# A minibinder interface with plipastatin synthase subunit E

The target was a short, largely helical sequence from plipastatin synthase subunit E, possibly a single domain of that enzyme. Its binding site combined exposed hydrophobic side chains with several acidic ones.

Target sequence: MDIATIENQIITWCRELGLKITSADDDFFACGGTSLTAVKLMNRADAQYSEDALSPDDLYERSSIAAIAATIHANLLETAPQR

Starting minibinder, 72 residues: SEEERERFARRMFRSLRSLARLAKRASDDAKKRRLEEFARELRDYFSENFPDDSLEEFDEVFREVMRRLRRR

Co-folded model of the target and the binder:
């Protein structure tokens, strides 16, 4: 799964959660993200990708959509078992 | 579904534990205020949506987050 595919998924989820996202350079919190929407996003990433694919540690350090996607991508490479 | 609800509860616990780790490292007042707000919003949501027994366990972690943030 490449980063661009993950970026598009995160943009879609953010918009469904009510955020005003126009590009991957947008900041999650600046575009209307809250603590609850952040947890809902993390929960969707848990279900779609892997447990803890995104955590508050990650989000509070780097909160742009592009950074979120890069974090998830990196975590998938580390946690993807061979099966 | 009940599975989805249980998954969300586990995500909330993991998120609050992550906030405890962030609170241990936080030195900036603005970051501390954001973390406090985050933790309080999670606790409020948890108390409204999950049983009181679970809230006791959640509150143990919540109190640790607050303790770490108040060490100014």
């Amino acid at each position: 799964m490449d980063i661009a595919t993950i970026e598009n998924q995160i943009i879609t989820w953010c918009r469904e959660l009510g955020l005003k996202i126009t590009s991957a350079d947008d900041d999650f919190f600046a575009c209307g993200g809250t603590s609850l929407t952040a947890v809902k996003l993390m929960n969707r990433a848990d279900a779609q990708y892997s447990e803890d694919a995104l955590s508050p540690d990650d989000l509070y350090e780097r909160s742009s959509i592009a950074a979120i996607a890069a974090t998830i991508h990196a975590n998938l490479l580390e946690t993807a078992p061979q099966r | 579904s009940e599975e989805e609800r249980e998954r969300f509860a586990r995500r909330m616990f993991r998120s609050l534990r992550s906030l405890a780790r962030l609170a241990k490292r936080a030195s900036d007042d603005a970051k501390k205020r954001r973390l406090e707000e985050f933790a309080r919003e999670l606790r409020d949501y948890f108390s409204e949506n999950f049983p009181d027994d679970s809230l006791e366990e959640f509150d143990e972690v919540f109190r640790e987050v607050m303790r770490r943030l108040r060490r100014r």

All structures and outcomes here were computed rather than measured, and real binding may differ.

One side of the site held target Ser35, Leu36 and Val39, and the other held Pro56 and Tyr60. The target's acids included Asp46, Asp52, Asp57 and Glu61. The binder met this surface with its first two helices. Each variant was made from, and compared with, the best design up to that point, called the parent sequence.

## The hydrophobic face and the acidic patch

The first variant, F8S with L22K and R34W, was predicted to diminish binding greatly. Binder Phe8 had rested against target Val39, Lys40 and Asn43, while binder Leu22 and Arg34 both met target Tyr60. The variant had no reliable bound arrangement. Losing hydrophobic side chains at both ends of the site was a plausible cause, though no single mutation could be blamed.

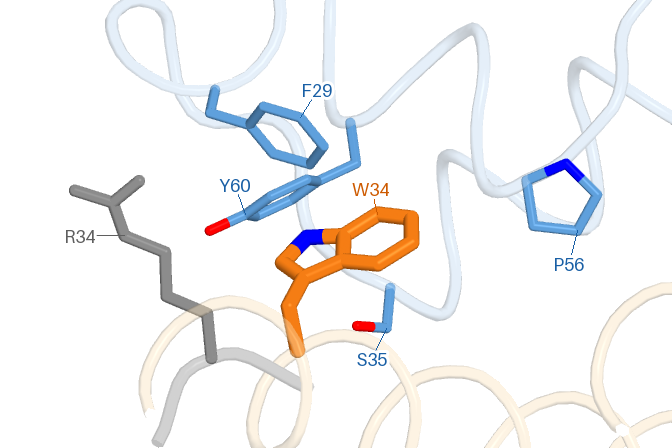
R34W is shown with the old side chain in gray, the new one in orange, and target Phe29, Ser35, Pro56 and Tyr60 in blue. These views use one predicted model apiece and draw its polar contacts as dashes; only those that persist from model to model count as bonds in the text.

Pairing R14S with Y45V diminished predicted binding. On helix 1, binder Arg14 had formed salt bridges with target Asp46, Glu51 and Asp52, whereas serine only grazed target Pro56. On helix 2, valine kept the tyrosine's contact with target Leu36, so the lost charge seemed the likelier cost.

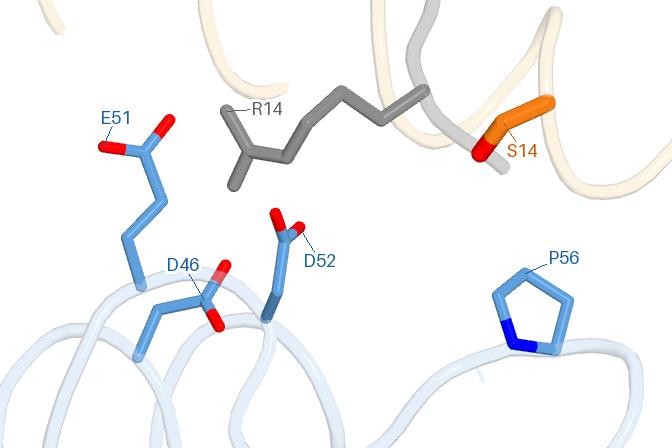
R14S is shown with target Asp46, Glu51, Asp52 and Pro56.

## Helix 2 along target Ser35 and Leu36

R7M, R25S and L42F together were predicted to diminish binding. Binder Leu42 had touched target Val39, and the larger phenylalanine also reached Ser35 and Leu36. However, the binder shifted, and its Arg11 lost contact with target Met42 and Asp52, perhaps to accommodate the ring. Binder positions 7 and 25 had little or no target contact before or after.

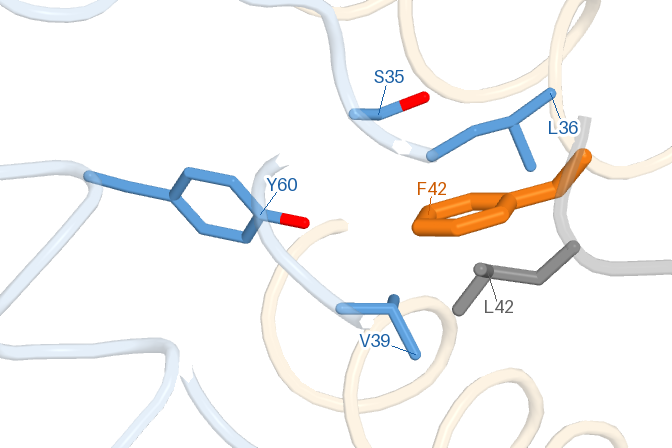
L42F is shown with target Ser35, Leu36, Val39 and Tyr60.

R14K, K31T and E41I together were predicted to boost binding, and this variant became the parent sequence. Binder Glu41 had hydrogen-bonded to target Ser35, while isoleucine lay against target Thr34 and Leu36, whose nonpolar surfaces may have suited it. Binder Lys14 kept the salt bridge to target Asp52 and touched Pro56, and binder position 31 stayed clear of the interface. Elsewhere, binder Ser15 and Leu19 engaged target Tyr60, and binder Arg25 paired with target Glu61. The gain could not be assigned to one mutation.

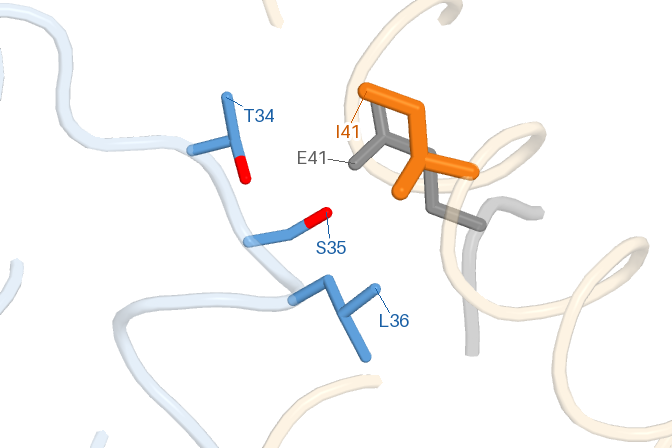
E41I is shown with target Thr34, Ser35 and Leu36.

With R34L and L42F, predicted binding diminished sharply. Binder Arg34 had only brushed target Phe29, and binder Leu42 had sat against target Ser35. The variant could not be placed on the target with confidence. Phenylalanine may again have been too bulky, although R34L could also have contributed.

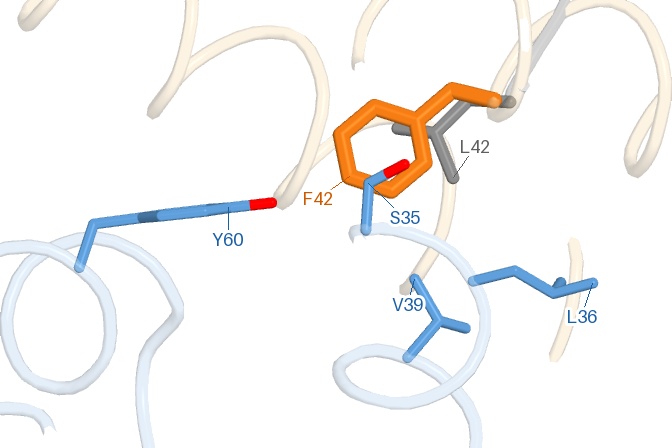
L42F is overlaid on the parent's pose beside target Ser35, Leu36, Val39 and Tyr60.

## Around target Asp57 and Tyr60

The helix 1 mutations S18N, R21K and L22I were expected to diminish binding severely. Target Asp57 had taken a hydrogen bond from binder Ser18 and a salt bridge from binder Arg21, while binder Leu22 lay against target Tyr60. No dependable complex emerged for comparison. Each mutation kept the general chemical character, which suggested that side-chain length and shape mattered somewhere along this stretch.

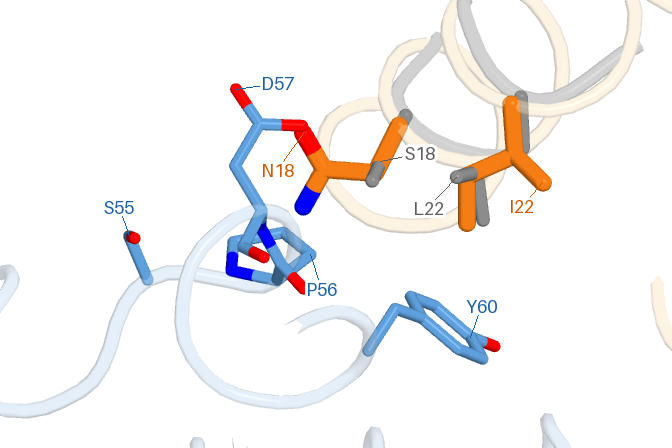
S18N and L22I are overlaid on the parent's pose near target Pro56, Asp57 and Tyr60.

Combining E6R with F38R boosted predicted binding, and both were carried into the parent sequence. Like the phenylalanine, binder Arg38 lay against target Phe29, Ser35 and Tyr60 and hydrogen-bonded to Ser35 through its backbone, though it no longer touched target Thr34. Arginine's long chain and flat, charged tip can both sit well against aromatic rings. Binder Arg11 also regained target Val39, while binder Ser15 lost its hydrogen bond to target Tyr60. Binder position 6 made no lasting contact, but both mutations added positive charge, which may have complemented the acidic target.

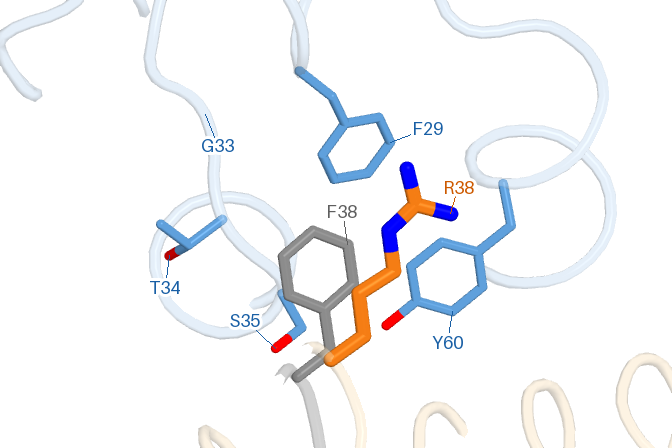
F38R is shown with target Phe29, Thr34, Ser35 and Tyr60.

## From target Val39 to the aromatic edge

A variant carrying F8V, R21N and R38S was predicted to diminish binding heavily. Binder Phe8 had covered target Leu36, Val39 and Lys40, but valine scarcely reached Val39 and Asn43. Binder Asn21 lost the salt bridge to target Asp57, and binder Ser38 retained only the backbone hydrogen bond to target Ser35. Every shorter side chain gave something up, so the cost was probably shared.

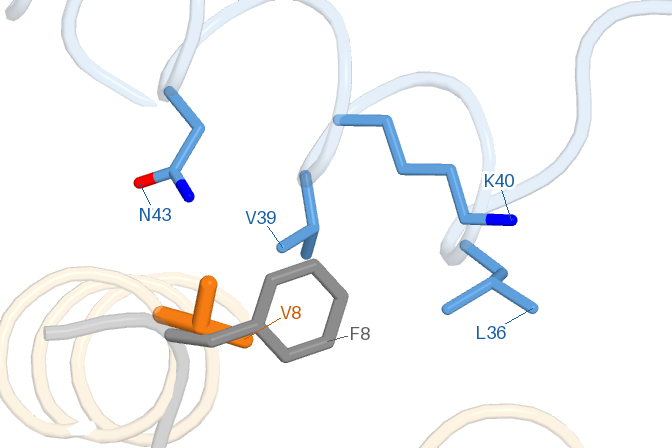
F8V is shown with target Leu36, Val39, Lys40 and Asn43.

F8Y with I41N strongly diminished modelled binding. Binder Tyr8 kept target Val39 and Lys40 but lost Leu36. Binder Asn41 exchanged packing against target Thr34 and Leu36 for hydrogen bonds to the backbone of Ser35 and Leu36. Binder Arg11 also came away from target Val39 and Met42. The new polar bonds apparently did not repay the lost nonpolar contact.

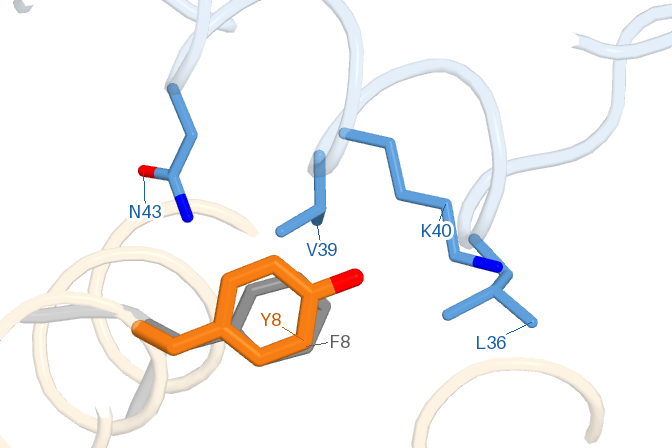
F8Y is shown with target Leu36, Val39, Lys40 and Asn43.

For R7F, L19A and R38K, the prediction was greatly diminished binding. Binder Leu19 and Arg38 had both leaned on target Tyr60, whereas binder Arg7 only skimmed target Asn43. The variant's placement was too uncertain to read. Alanine's short reach and lysine's lack of a flat tip may have weakened the fit around the target's rings.

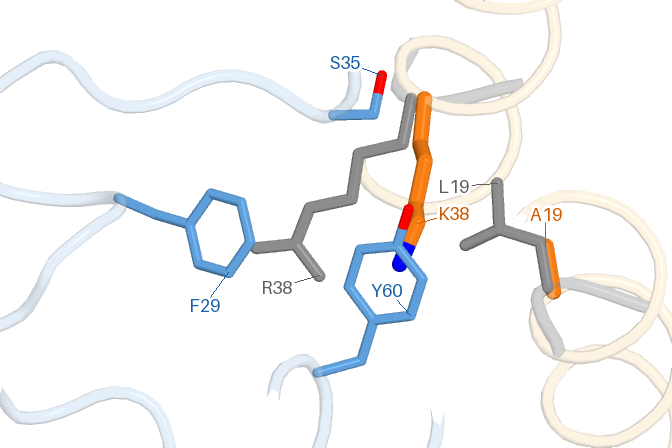
R38K and L19A are overlaid on the parent's pose near target Phe29, Ser35 and Tyr60.

R7H and D52A left predicted binding about the same, and neither was kept. Binder His7 remained peripheral, lightly touching target Asn43 and Glu51. The binder's own Asp52, on helix 3, had no stable target contact, and neither did the alanine.

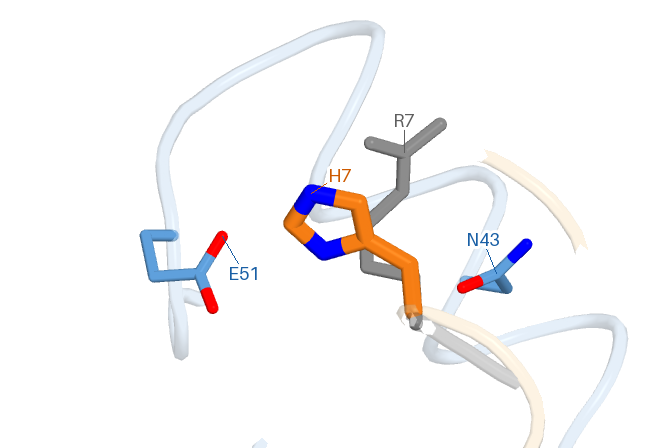
R7H is shown with target Asn43 and Glu51.

## Helix 1 across the site, with its helix 2 neighbors

Computed binding diminished markedly with E3G, M12L and L19I. Binder position 12 moved its contact from target Val39 to Pro56, and binder Ile19 lost leucine's hold on target Tyr60. Hydrophobic character alone therefore seemed insufficient without the matching shape. Binder position 3 stayed off the target, although glycine could have destabilized the helix.

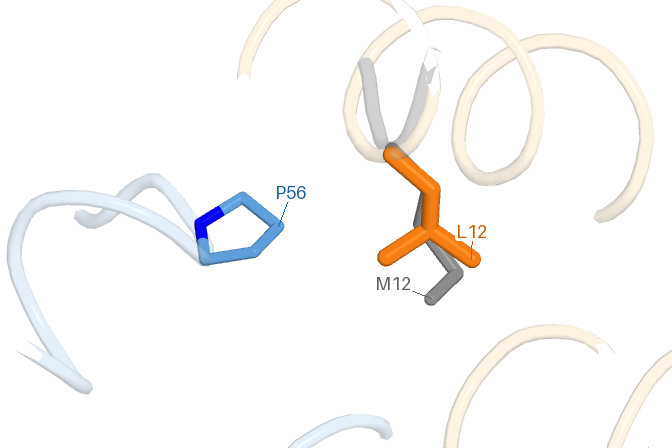
M12L is shown near target Pro56, with the parent binder overlaid on the variant's pose.

K14R, R21F and L42F were predicted to diminish binding substantially. No trustworthy pose remained. Binder Lys14 had paired with target Asp52, as arginine had in the starting design, but phenylalanine could not replace the salt bridge from binder Arg21 to target Asp57. Binder Leu42 had adjoined target Ser35. Every variant containing L42F fared worse, though that mutation was never tested alone.

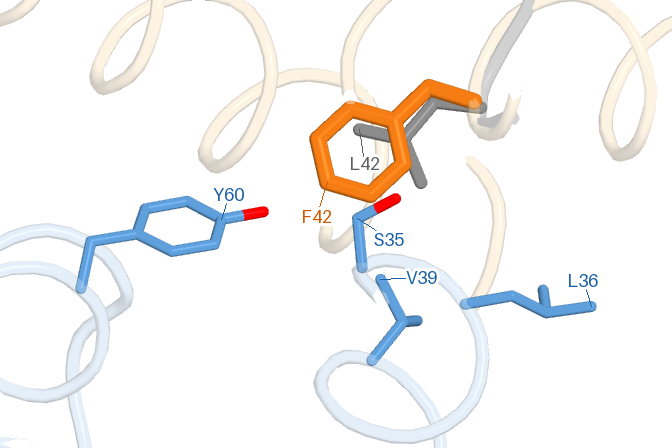
L42F is superimposed on the parent's pose with target Ser35, Leu36, Val39 and Tyr60.

Introducing K14H, S18I and Y45M also greatly diminished expected binding. In the parent sequence, binder Lys14 paired with target Asp52, binder Ser18 bonded to the side chain and backbone of target Asp57, and binder Tyr45 touched target Leu36. The new contacts could not be established. Histidine is mostly neutral and isoleucine has no hydroxyl, so lost polar interactions were a reasonable explanation.

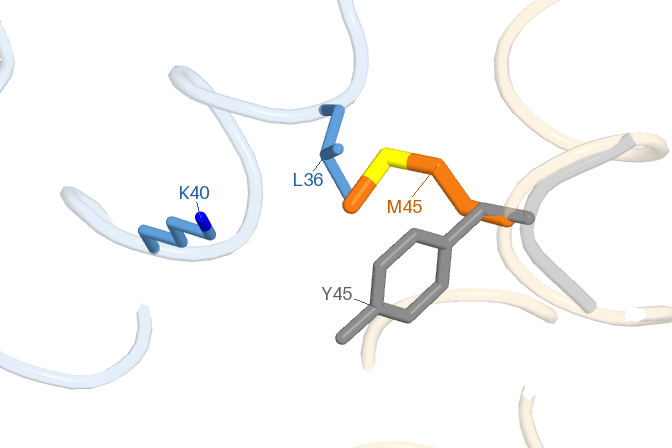
Y45M is overlaid on the parent's pose beside target Leu36 and Lys40.

R11M, M12I and Y45H were predicted to diminish binding steeply. Binder Met11 kept arginine's packing against target Val39 and Met42 and added Asn43 and Pro56, but gave up the salt bridges to target Asp46 and Asp52. Binder Ile12 and His45 still touched target Val39 and Leu36, respectively. The pattern suggested that charge at binder position 11 was worth more than extra packing.

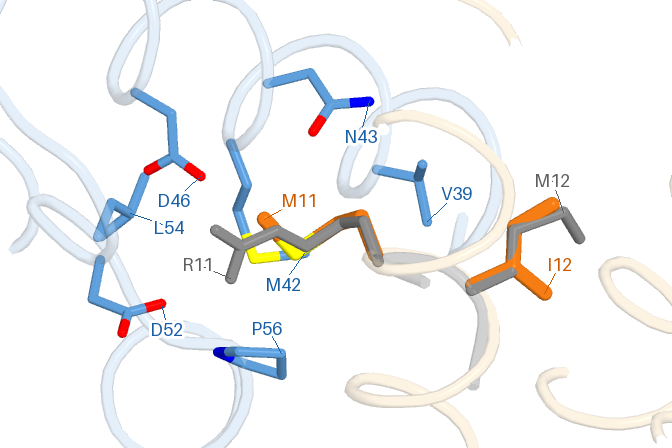
R11M and M12I are shown with target Val39, Met42, Asn43, Asp46, Asp52 and Pro56.

With R7H and L22M, predicted binding was essentially unchanged, and the parent sequence was retained. Binder Met22 met target Tyr60 as leucine had. Binder His7 formed a hydrogen bond to target Asp46 that arginine had lacked, while binder Phe8 and Arg11 lost target Leu36 and Val39, respectively. These changes may have offset one another.

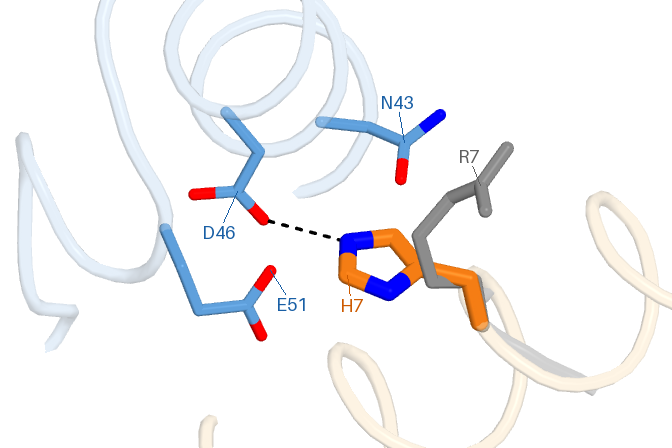
R7H is shown with target Asn43, Asp46 and Glu51.

## The whole interface

The best design carried E6R, R14K, K31T, F38R and E41I. Together they were predicted to boost binding greatly over the start, and the interface was modelled with confidence.

Final sequence: SEEERRRFARRMFKSLRSLARLAKRASDDATKRRLEERARILRDYFSENFPDDSLEEFDEVFREVMRRLRRR

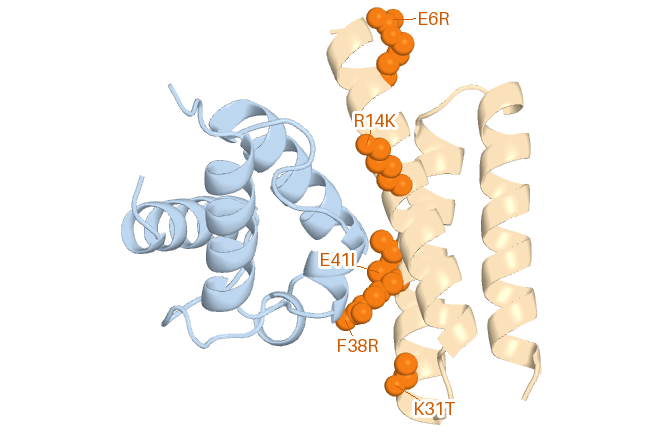
The final complex is shown with the target in pale blue, the binder in pale orange and the mutated side chains as orange spheres.

The predictions favored a binder whose first helix matched the target's acids with positive charge: Arg11 for target Asp46 and Asp52, Lys14 for target Asp52, Arg21 for target Asp57, and Arg25 for target Glu61. Binder Ser18 supplied a small hydrogen-bonding side chain beside target Asp57. They also favored hydrophobic cover for target Leu36 and Val39, provided by binder Phe8, Met12, Ile41 and Tyr45. Around target Tyr60, the preferred binder residues were Leu19, leucine or methionine at position 22, and Arg38.

Because mutations always came in groups, these preferences remained inferences. The predictions argued against removing charge at binder positions 11, 14 and 21, enlarging Ser18 or Leu42, shortening positions 8, 19 and 38, or making positions 8 and 41 more polar.